User: Which surface of the target does this minibinder cover? The target is a pyridoxamine 5'-phosphate oxidase family protein from Actinomycetota, possibly just one domain of it.

Target sequence: MSIQIALEDLVELAPEYGPSAYAVVGTDAGPPRITHSPVTFTPHGELVVDIGRSSHRALAERPALALLWPATNEQSMSLIVDCEVVGSLDLDDGGEVRLRPTGAVRHRPA

Starting binder: SYVEEARALYAELKEMPDFSGLSSQEKLEFAAMYFYLAKKAKELGVSDEEIAAMKELMERIRAN

In silico complex, binder last:
């Protein structure tokens, strides 16, 4: 079951799950890259994660990723935020990536 | 400055007849500015009155 979340609610909602999320970065042919990262909001509503160079290289091809905050108990819902990359990538060193949220849902397993 | 930018955005949004034309990203931007200013109000020299006004506007926008 998924419930759509207004993007303007994210600044208040995401911290309730905790300071970190799983960044899920798609790849061309293999399984996605998944990295547990601190997530911060900029004062302008962008998100910042810190991920490795292999993720940066994948994002250079497909500049979108998902952030997953897992449910905190069996009766709560996970938070999933779809994002697009804004700003520069560092293909050699990795590091911080700035993200613009484009959609958000809360999800509970059936 | 960031505070001047936030005050300008508040003034612009305050004058809008309704908020149906705002994108989700625009609403998110104002919410992020409000929470940042509310957290840093003393440090940035933003009065309690300004914070309360921004909060009320944010709530009106979210209800729309």

Advisor: It covers a target helix where nonpolar Leu7 and Val11 lie among acidic Glu8, Asp9 and Glu12, along with the turn from Thr42 to Gly45 and a strand around Pro101. The binder's second helix makes most of the contacts, assisted by its first and third. All structures and binding effects here come from computation, not measurement. Each mutant is built on and compared with the baseline, the best design so far.

User: What does Ala32 to Leu in the binder do to affinity?

Advisor: It reduces predicted affinity. Ala32, on the second helix, grazes the target's Val11 and the turn from Thr42 to Gly45. With leucine, no reliable binding arrangement emerges, so its branched shape may fit poorly there. Alanine stays.

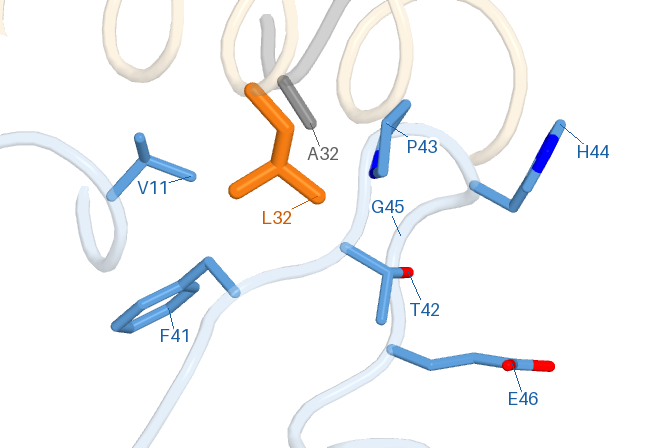
Binder Ala32 to Leu, with the old side chain gray, the new one orange, and target residues including Val11 and Pro43 blue. In every panel, a dashed line is a polar contact in that particular model; the text goes by what most predictions agree on, which may be fewer bonds.

User: What would you expect from Tyr36 to His with Arg62 to Ile?

Advisor: Probably weaker binding. Tyr36 rests against target Pro43, while Arg62, on the third helix, forms salt bridges with target Asp9 and Glu12. The mutant's placement is uncertain, and either the smaller ring or the lost charge could be responsible.

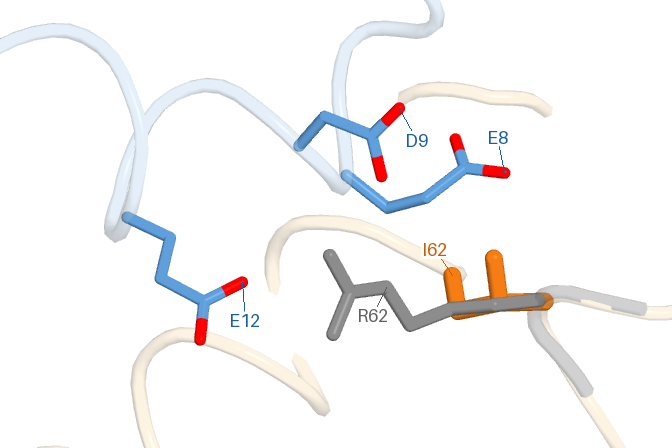
Arg62 to Ile, overlaid on the baseline pose near target Asp9 and Glu12.

User: Will the target be bound less tightly after Ala32 to Phe and Tyr36 to Leu?

Advisor: No, about equally tightly in the prediction, so the baseline stands. Phe32 reaches target Val11, Phe41, Gly45 and Leu47, and Leu36 meets Val11 and Thr42 as well as Pro43. Binder Gln25 gains a hydrogen bond to the target backbone while Tyr2 loses one. A large residue can apparently fit at 32, at least alongside Leu36.

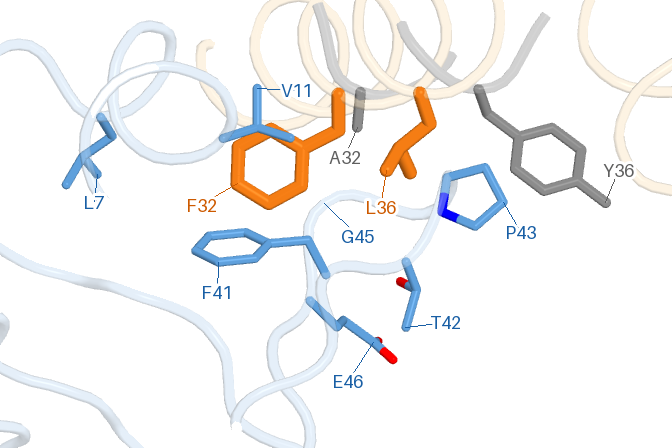
Ala32 to Phe and Tyr36 to Leu beside target Val11, Phe41 and Pro43.

User: Would Phe35 to Glu help or hurt the interaction?

Advisor: Hurt, by prediction. Phe35, on the second helix, lies over target Val11 and Glu12. Glutamate leaves no convincing complex, plausibly because it removes nonpolar cover and brings negative charge to an acidic surface.

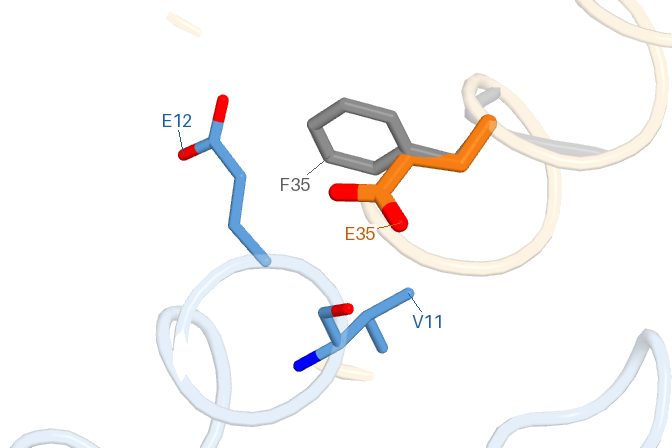
Phe35 to Glu, overlaid on the baseline pose beside target Val11 and Glu12.

User: What do Ala31 to Val and Met58 to Lys do to affinity?

Advisor: They raise predicted affinity, and both enter the baseline. Ala31 brushes target Glu8, and valine also brushes Val11. On the third helix, Met58 has no consistent contact, whereas lysine just reaches target Glu12. Extra nonpolar surface and complementary charge may each help, but these light contacts do not settle which matters.

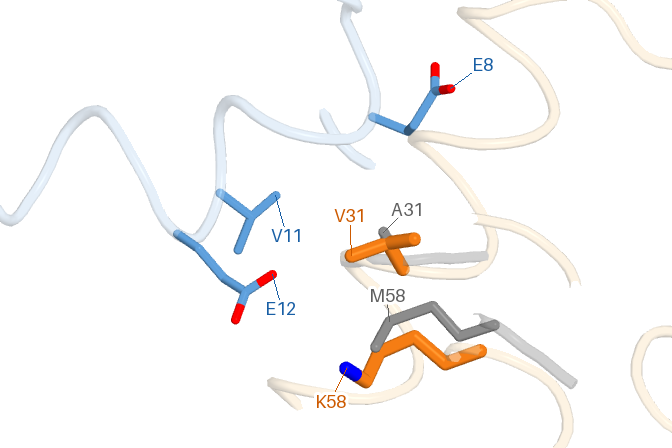
Ala31 to Val and Met58 to Lys near target Glu8, Val11 and Glu12.

User: What would you expect Leu28 to Phe with Glu29 to Asp to do to binding?

Advisor: Probably weaken it greatly. On the second helix, Leu28 nestles among target Leu7, Glu8, Gly45 and Pro101, and Glu29 leans on target His44. The mutant has no dependable placement. The ring may crowd that niche, or the shorter acid may miss the histidine.

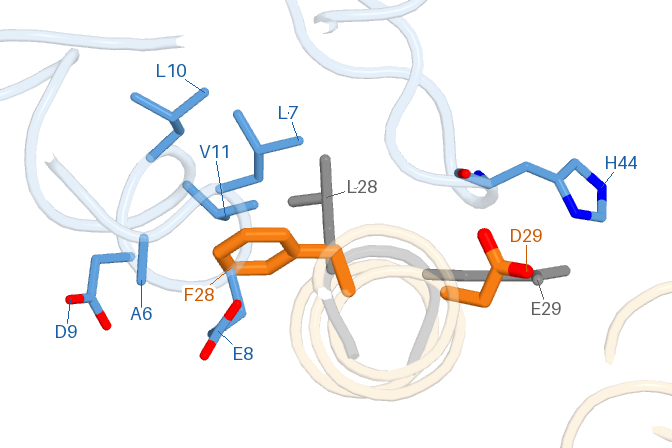
Leu28 to Phe and Glu29 to Asp, overlaid on the baseline pose near target Leu7, Glu8 and His44.

User: Will the target be bound less tightly after Ala32 to Gly and Arg62 to Lys?

Advisor: Yes, far less tightly in the prediction, with no clear bound arrangement. Glycine removes the methyl group facing the target's turn and may loosen the binder helix. Lysine keeps the charge facing target Asp9 and Glu12 but alters its reach. This pair cannot separate those effects.

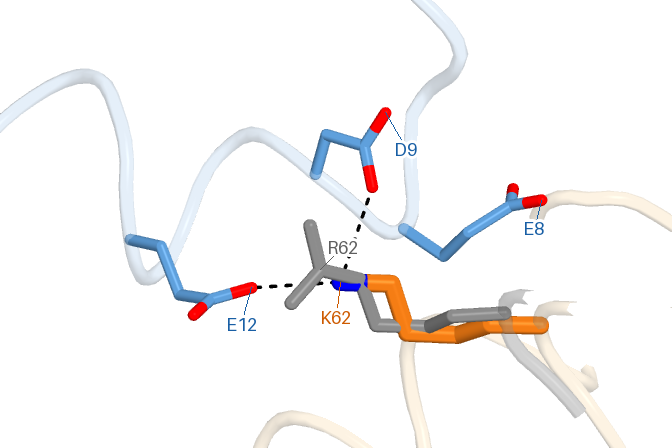
Arg62 to Lys near target Glu8, Asp9 and Glu12.

User: Would Glu5 to Trp with Phe35 to Ile help or hurt?

Advisor: Hurt badly, as modelled. Glu5, on the first helix, only skims target His44, while Phe35 covers target Val11 and Glu12. The new contacts are unresolved, but tryptophan may be too bulky, or isoleucine a poor substitute for a flat ring.

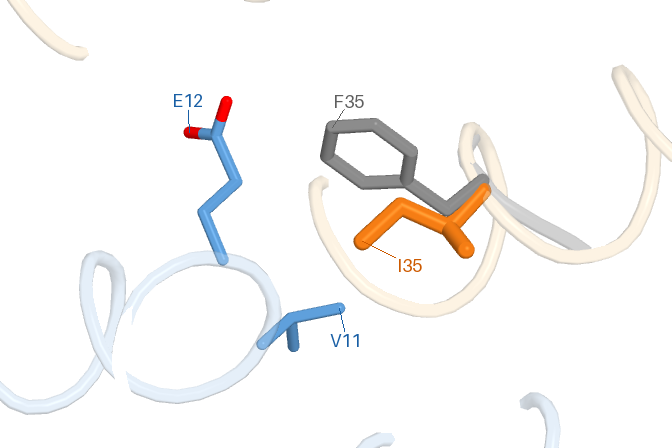
Phe35 to Ile, overlaid on the baseline pose beside target Val11 and Glu12.

User: What does Leu28 to Ile do to affinity?

Advisor: It reduces computed affinity. Leucine's fit between target Leu7 and Pro101 gives way to an uncertain complex. Isoleucine is the same size but branches nearer the backbone, suggesting that this niche selects for shape as well as hydrophobicity.

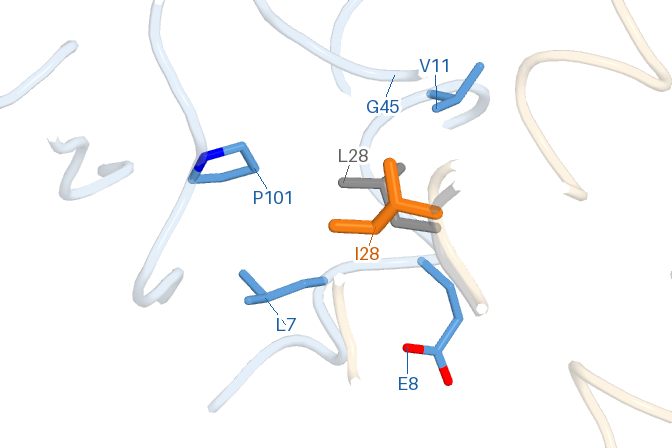
Leu28 to Ile among target Leu7, Glu8, Gly45 and Pro101.

User: What would you expect from Lys27 to Asn with Leu28 to Gln?

Advisor: Probably weaker binding. Asn27 keeps lysine's contact with target Glu8 and adds a hydrogen bond. Gln28 still meets target Leu7 and Glu8 but loses Gly45 and Pro101, and binder Arg62 loses its bridge to Glu12. New hydrogen bonding seems not to compensate for a poorly filled niche.

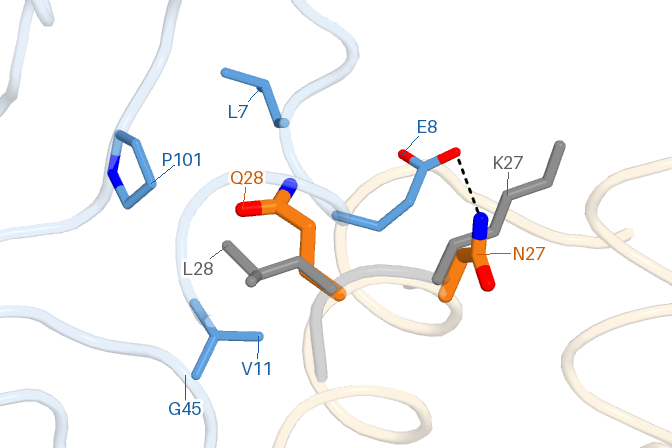
Lys27 to Asn and Leu28 to Gln near target Leu7, Glu8 and Pro101.

User: Will the target be bound less tightly after Ser24 to Lys and Val31 to Asn?

Advisor: Yes, less tightly, by prediction. Lys24 touches target Leu7 as serine does, and Asn31 engages target Glu8 more closely than valine, hydrogen bonding to its backbone. However, binder Arg62 again loses its bridge to target Glu12. That loss, or the cost of stripping water from asparagine, may outweigh the gain.

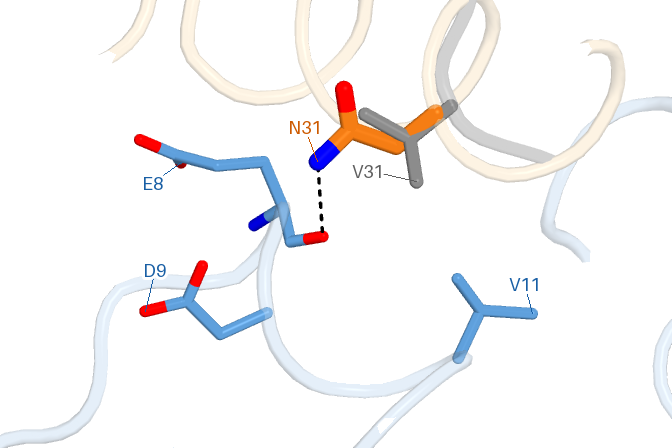
Val31 to Asn beside target Glu8, Asp9 and Val11.

User: Would Tyr2 to Gln with Ala32 to Val help or hurt?

Advisor: Hurt greatly, as computed, leaving no trustworthy pose. Tyr2, on the first helix, lies against target Pro43 and His44 and hydrogen bonds to the Pro43 backbone. Ala32 faces the same turn. Losing the ring could matter, as could valine's shape and lower preference for helices.

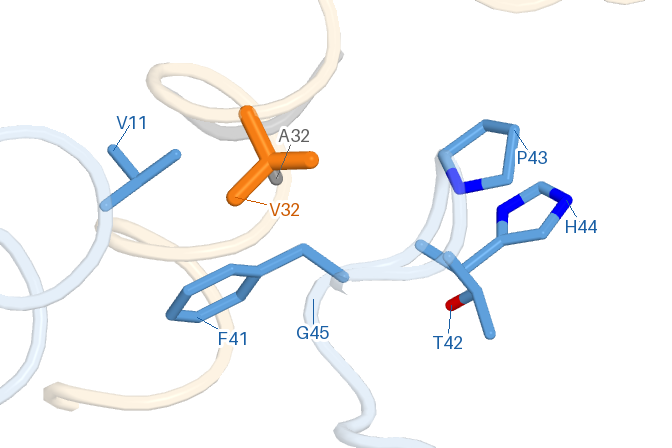
Ala32 to Val beside target Val11 and Phe41 through Gly45.

User: What do Lys27 to Tyr and Lys58 to His do to affinity?

Advisor: They lower predicted affinity. Tyr27 retains contact with target Glu8, but His58 loses lysine's light touch on Glu12. Among other shifts, binder Arg62 loses its bridge to Glu12 and Tyr2 its hydrogen bond. Removing positive charge beside an acidic helix is a plausible cause.

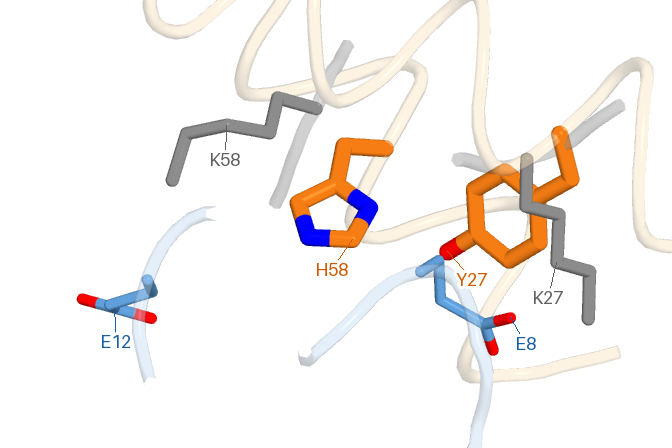
Lys27 to Tyr and Lys58 to His near target Glu8 and Glu12.

User: What would you expect Leu28 to Ile with Val31 to Ala to do to binding?

Advisor: Probably weaken it. Leucine leaves its niche, the side chain brushing target Glu8 and Val11 shrinks, and the complex is poorly defined. Isoleucine alone also fares worse, so making room at 31 does not appear to rescue it.

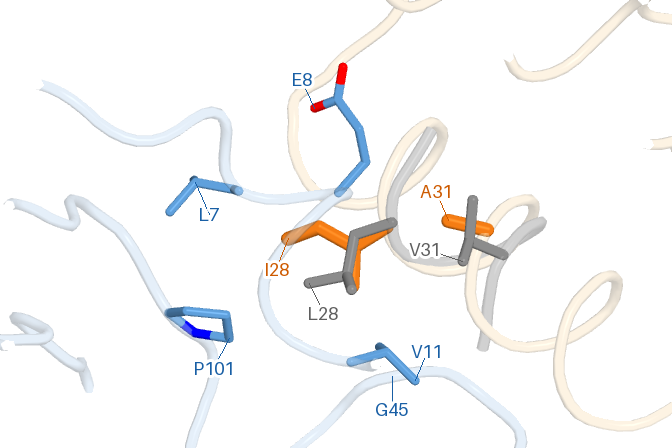
Leu28 to Ile and Val31 to Ala near target Leu7, Glu8 and Val11.

User: Will the target be bound less tightly after Ser24 to Arg and Leu28 to Ala?

Advisor: Yes, much less tightly, as modelled. Both original residues touch target Leu7, and the mutant cannot be placed reliably. Alanine probably leaves the niche toward target Pro101 unfilled, though the bulky arginine may contribute.

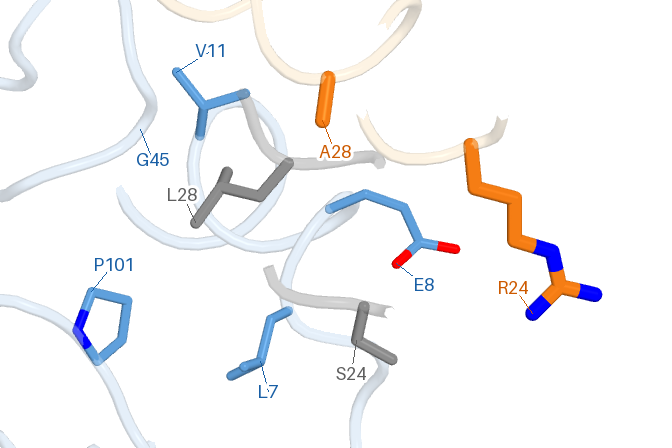
Ser24 to Arg and Leu28 to Ala near target Leu7, Gly45 and Pro101.

User: Would Phe35 to Trp help or hurt?

Advisor: Help, by prediction, and Trp35 joins the baseline. It preserves phenylalanine's contacts with target Val11 and Glu12 and adds a hydrogen bond to Glu12. Binder Lys27 and Lys58 also gain salt bridges, to target Glu8 and Glu12 respectively. A broad ring bearing an NH donor seems well suited to this boundary between nonpolar and acidic surface.

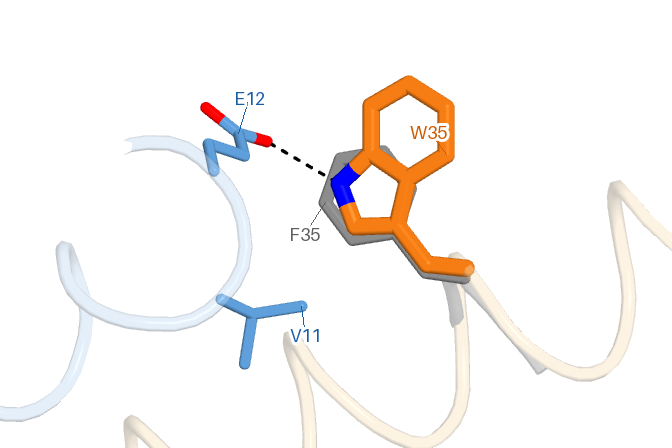
Phe35 to Trp beside target Val11 and Glu12.

User: What do Lys58 to Arg and Arg62 to Asn do to affinity?

Advisor: They reduce predicted affinity. Arg58 keeps the bridge to target Glu12, but Asn62 merely grazes target Glu8 and Asp9, giving up the bridges to Asp9 and Glu12. Binder Lys27 also loses its bridge. The short, neutral residue at 62 is the likelier cause, though it is not tested alone.

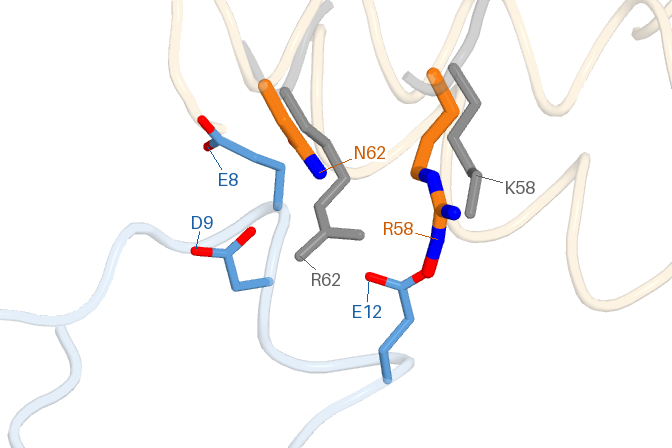
Lys58 to Arg and Arg62 to Asn near target Glu8, Asp9 and Glu12.

User: What would you expect from Leu13 to Tyr with Arg62 to Lys?

Advisor: Probably much stronger binding, and both enter the baseline. Position 13, on the first helix, has no consistent target contact before or after. Lys62 keeps arginine's bridges to target Asp9 and Glu12 and also nestles against Asp9. Binder Glu5 gains a hydrogen bond to target His44 and binder Met33 meets Pro43, while Lys27 loses its bridge. These contacts do not fully explain so large a gain, and neither substitution can take sole credit. The result does suggest that glycine was the main problem in the earlier Lys62 mutant.

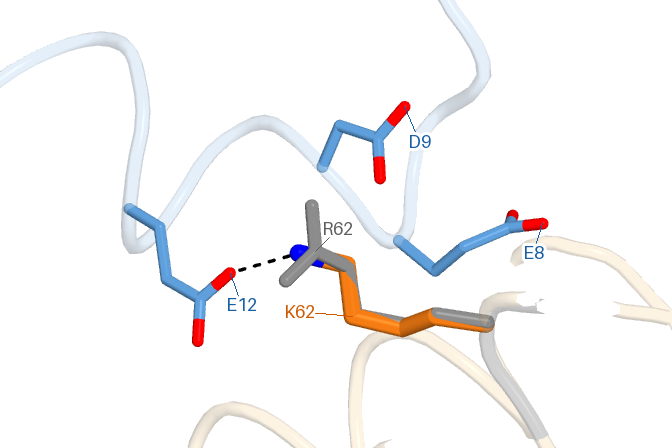
Arg62 to Lys beside target Glu8, Asp9 and Glu12.

User: Will the target be bound less tightly after Lys62 to Asp?

Advisor: Yes, far less tightly in the prediction, so lysine stays. Aspartate puts a short, negative side chain where lysine bridges target Asp9 and Glu12. No credible complex remains, consistent with charge repulsion.

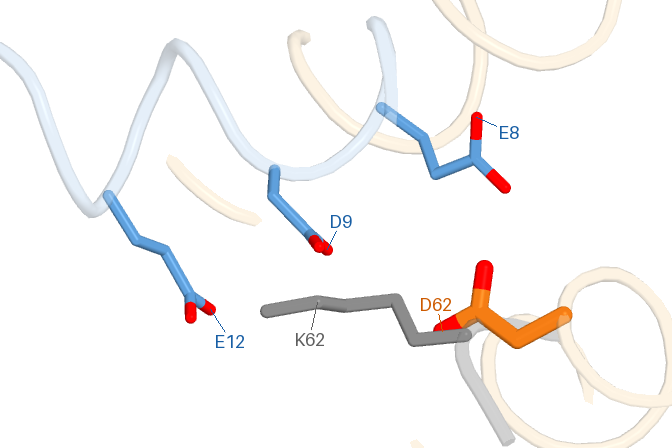
Lys62 to Asp near target Glu8, Asp9 and Glu12.

User: Which design is best overall?

Advisor: The one carrying Leu13 to Tyr, Ala31 to Val, Phe35 to Trp, Met58 to Lys and Arg62 to Lys. It is predicted to bind far better than the starting binder, with a confidently modelled interface.

Final sequence: SYVEEARALYAEYKEMPDFSGLSSQEKLEFVAMYWYLAKKAKELGVSDEEIAAMKELKERIKAN

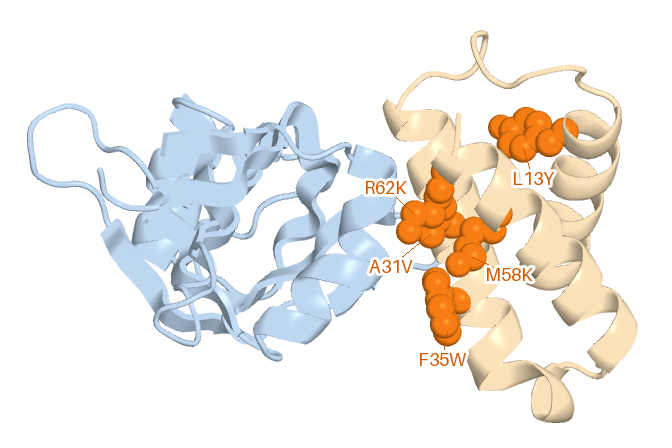
The whole final complex, with the target pale blue, the binder pale orange and side chains that differ from the start as orange spheres.

User: What does this target want from a binder?

Advisor: The predictions favor a closely fitted nonpolar center flanked by positive charge. On the binder's second helix, that means leucine at 28 between target Leu7 and Pro101, and tryptophan at 35 covering target Val11 while hydrogen bonding to Glu12. On the third, long positive side chains at 58 and 62, both lysine in the best design, pair with the target's acidic helix. Binder Tyr2, Glu5, Glu29, Met33 and Tyr36 hold the target's Pro43 and His44 turn through packing and hydrogen bonds, and binder Gln25 bonds to the Pro101 backbone. Binder Val31 and Tyr13 are supported only as members of pairs.

The predictions argue against acids at 35 or 62, removing positive charge opposite the acidic helix, and replacing Leu28, even with isoleucine. They favor keeping alanine at 32, where only phenylalanine paired with Leu36 matches it.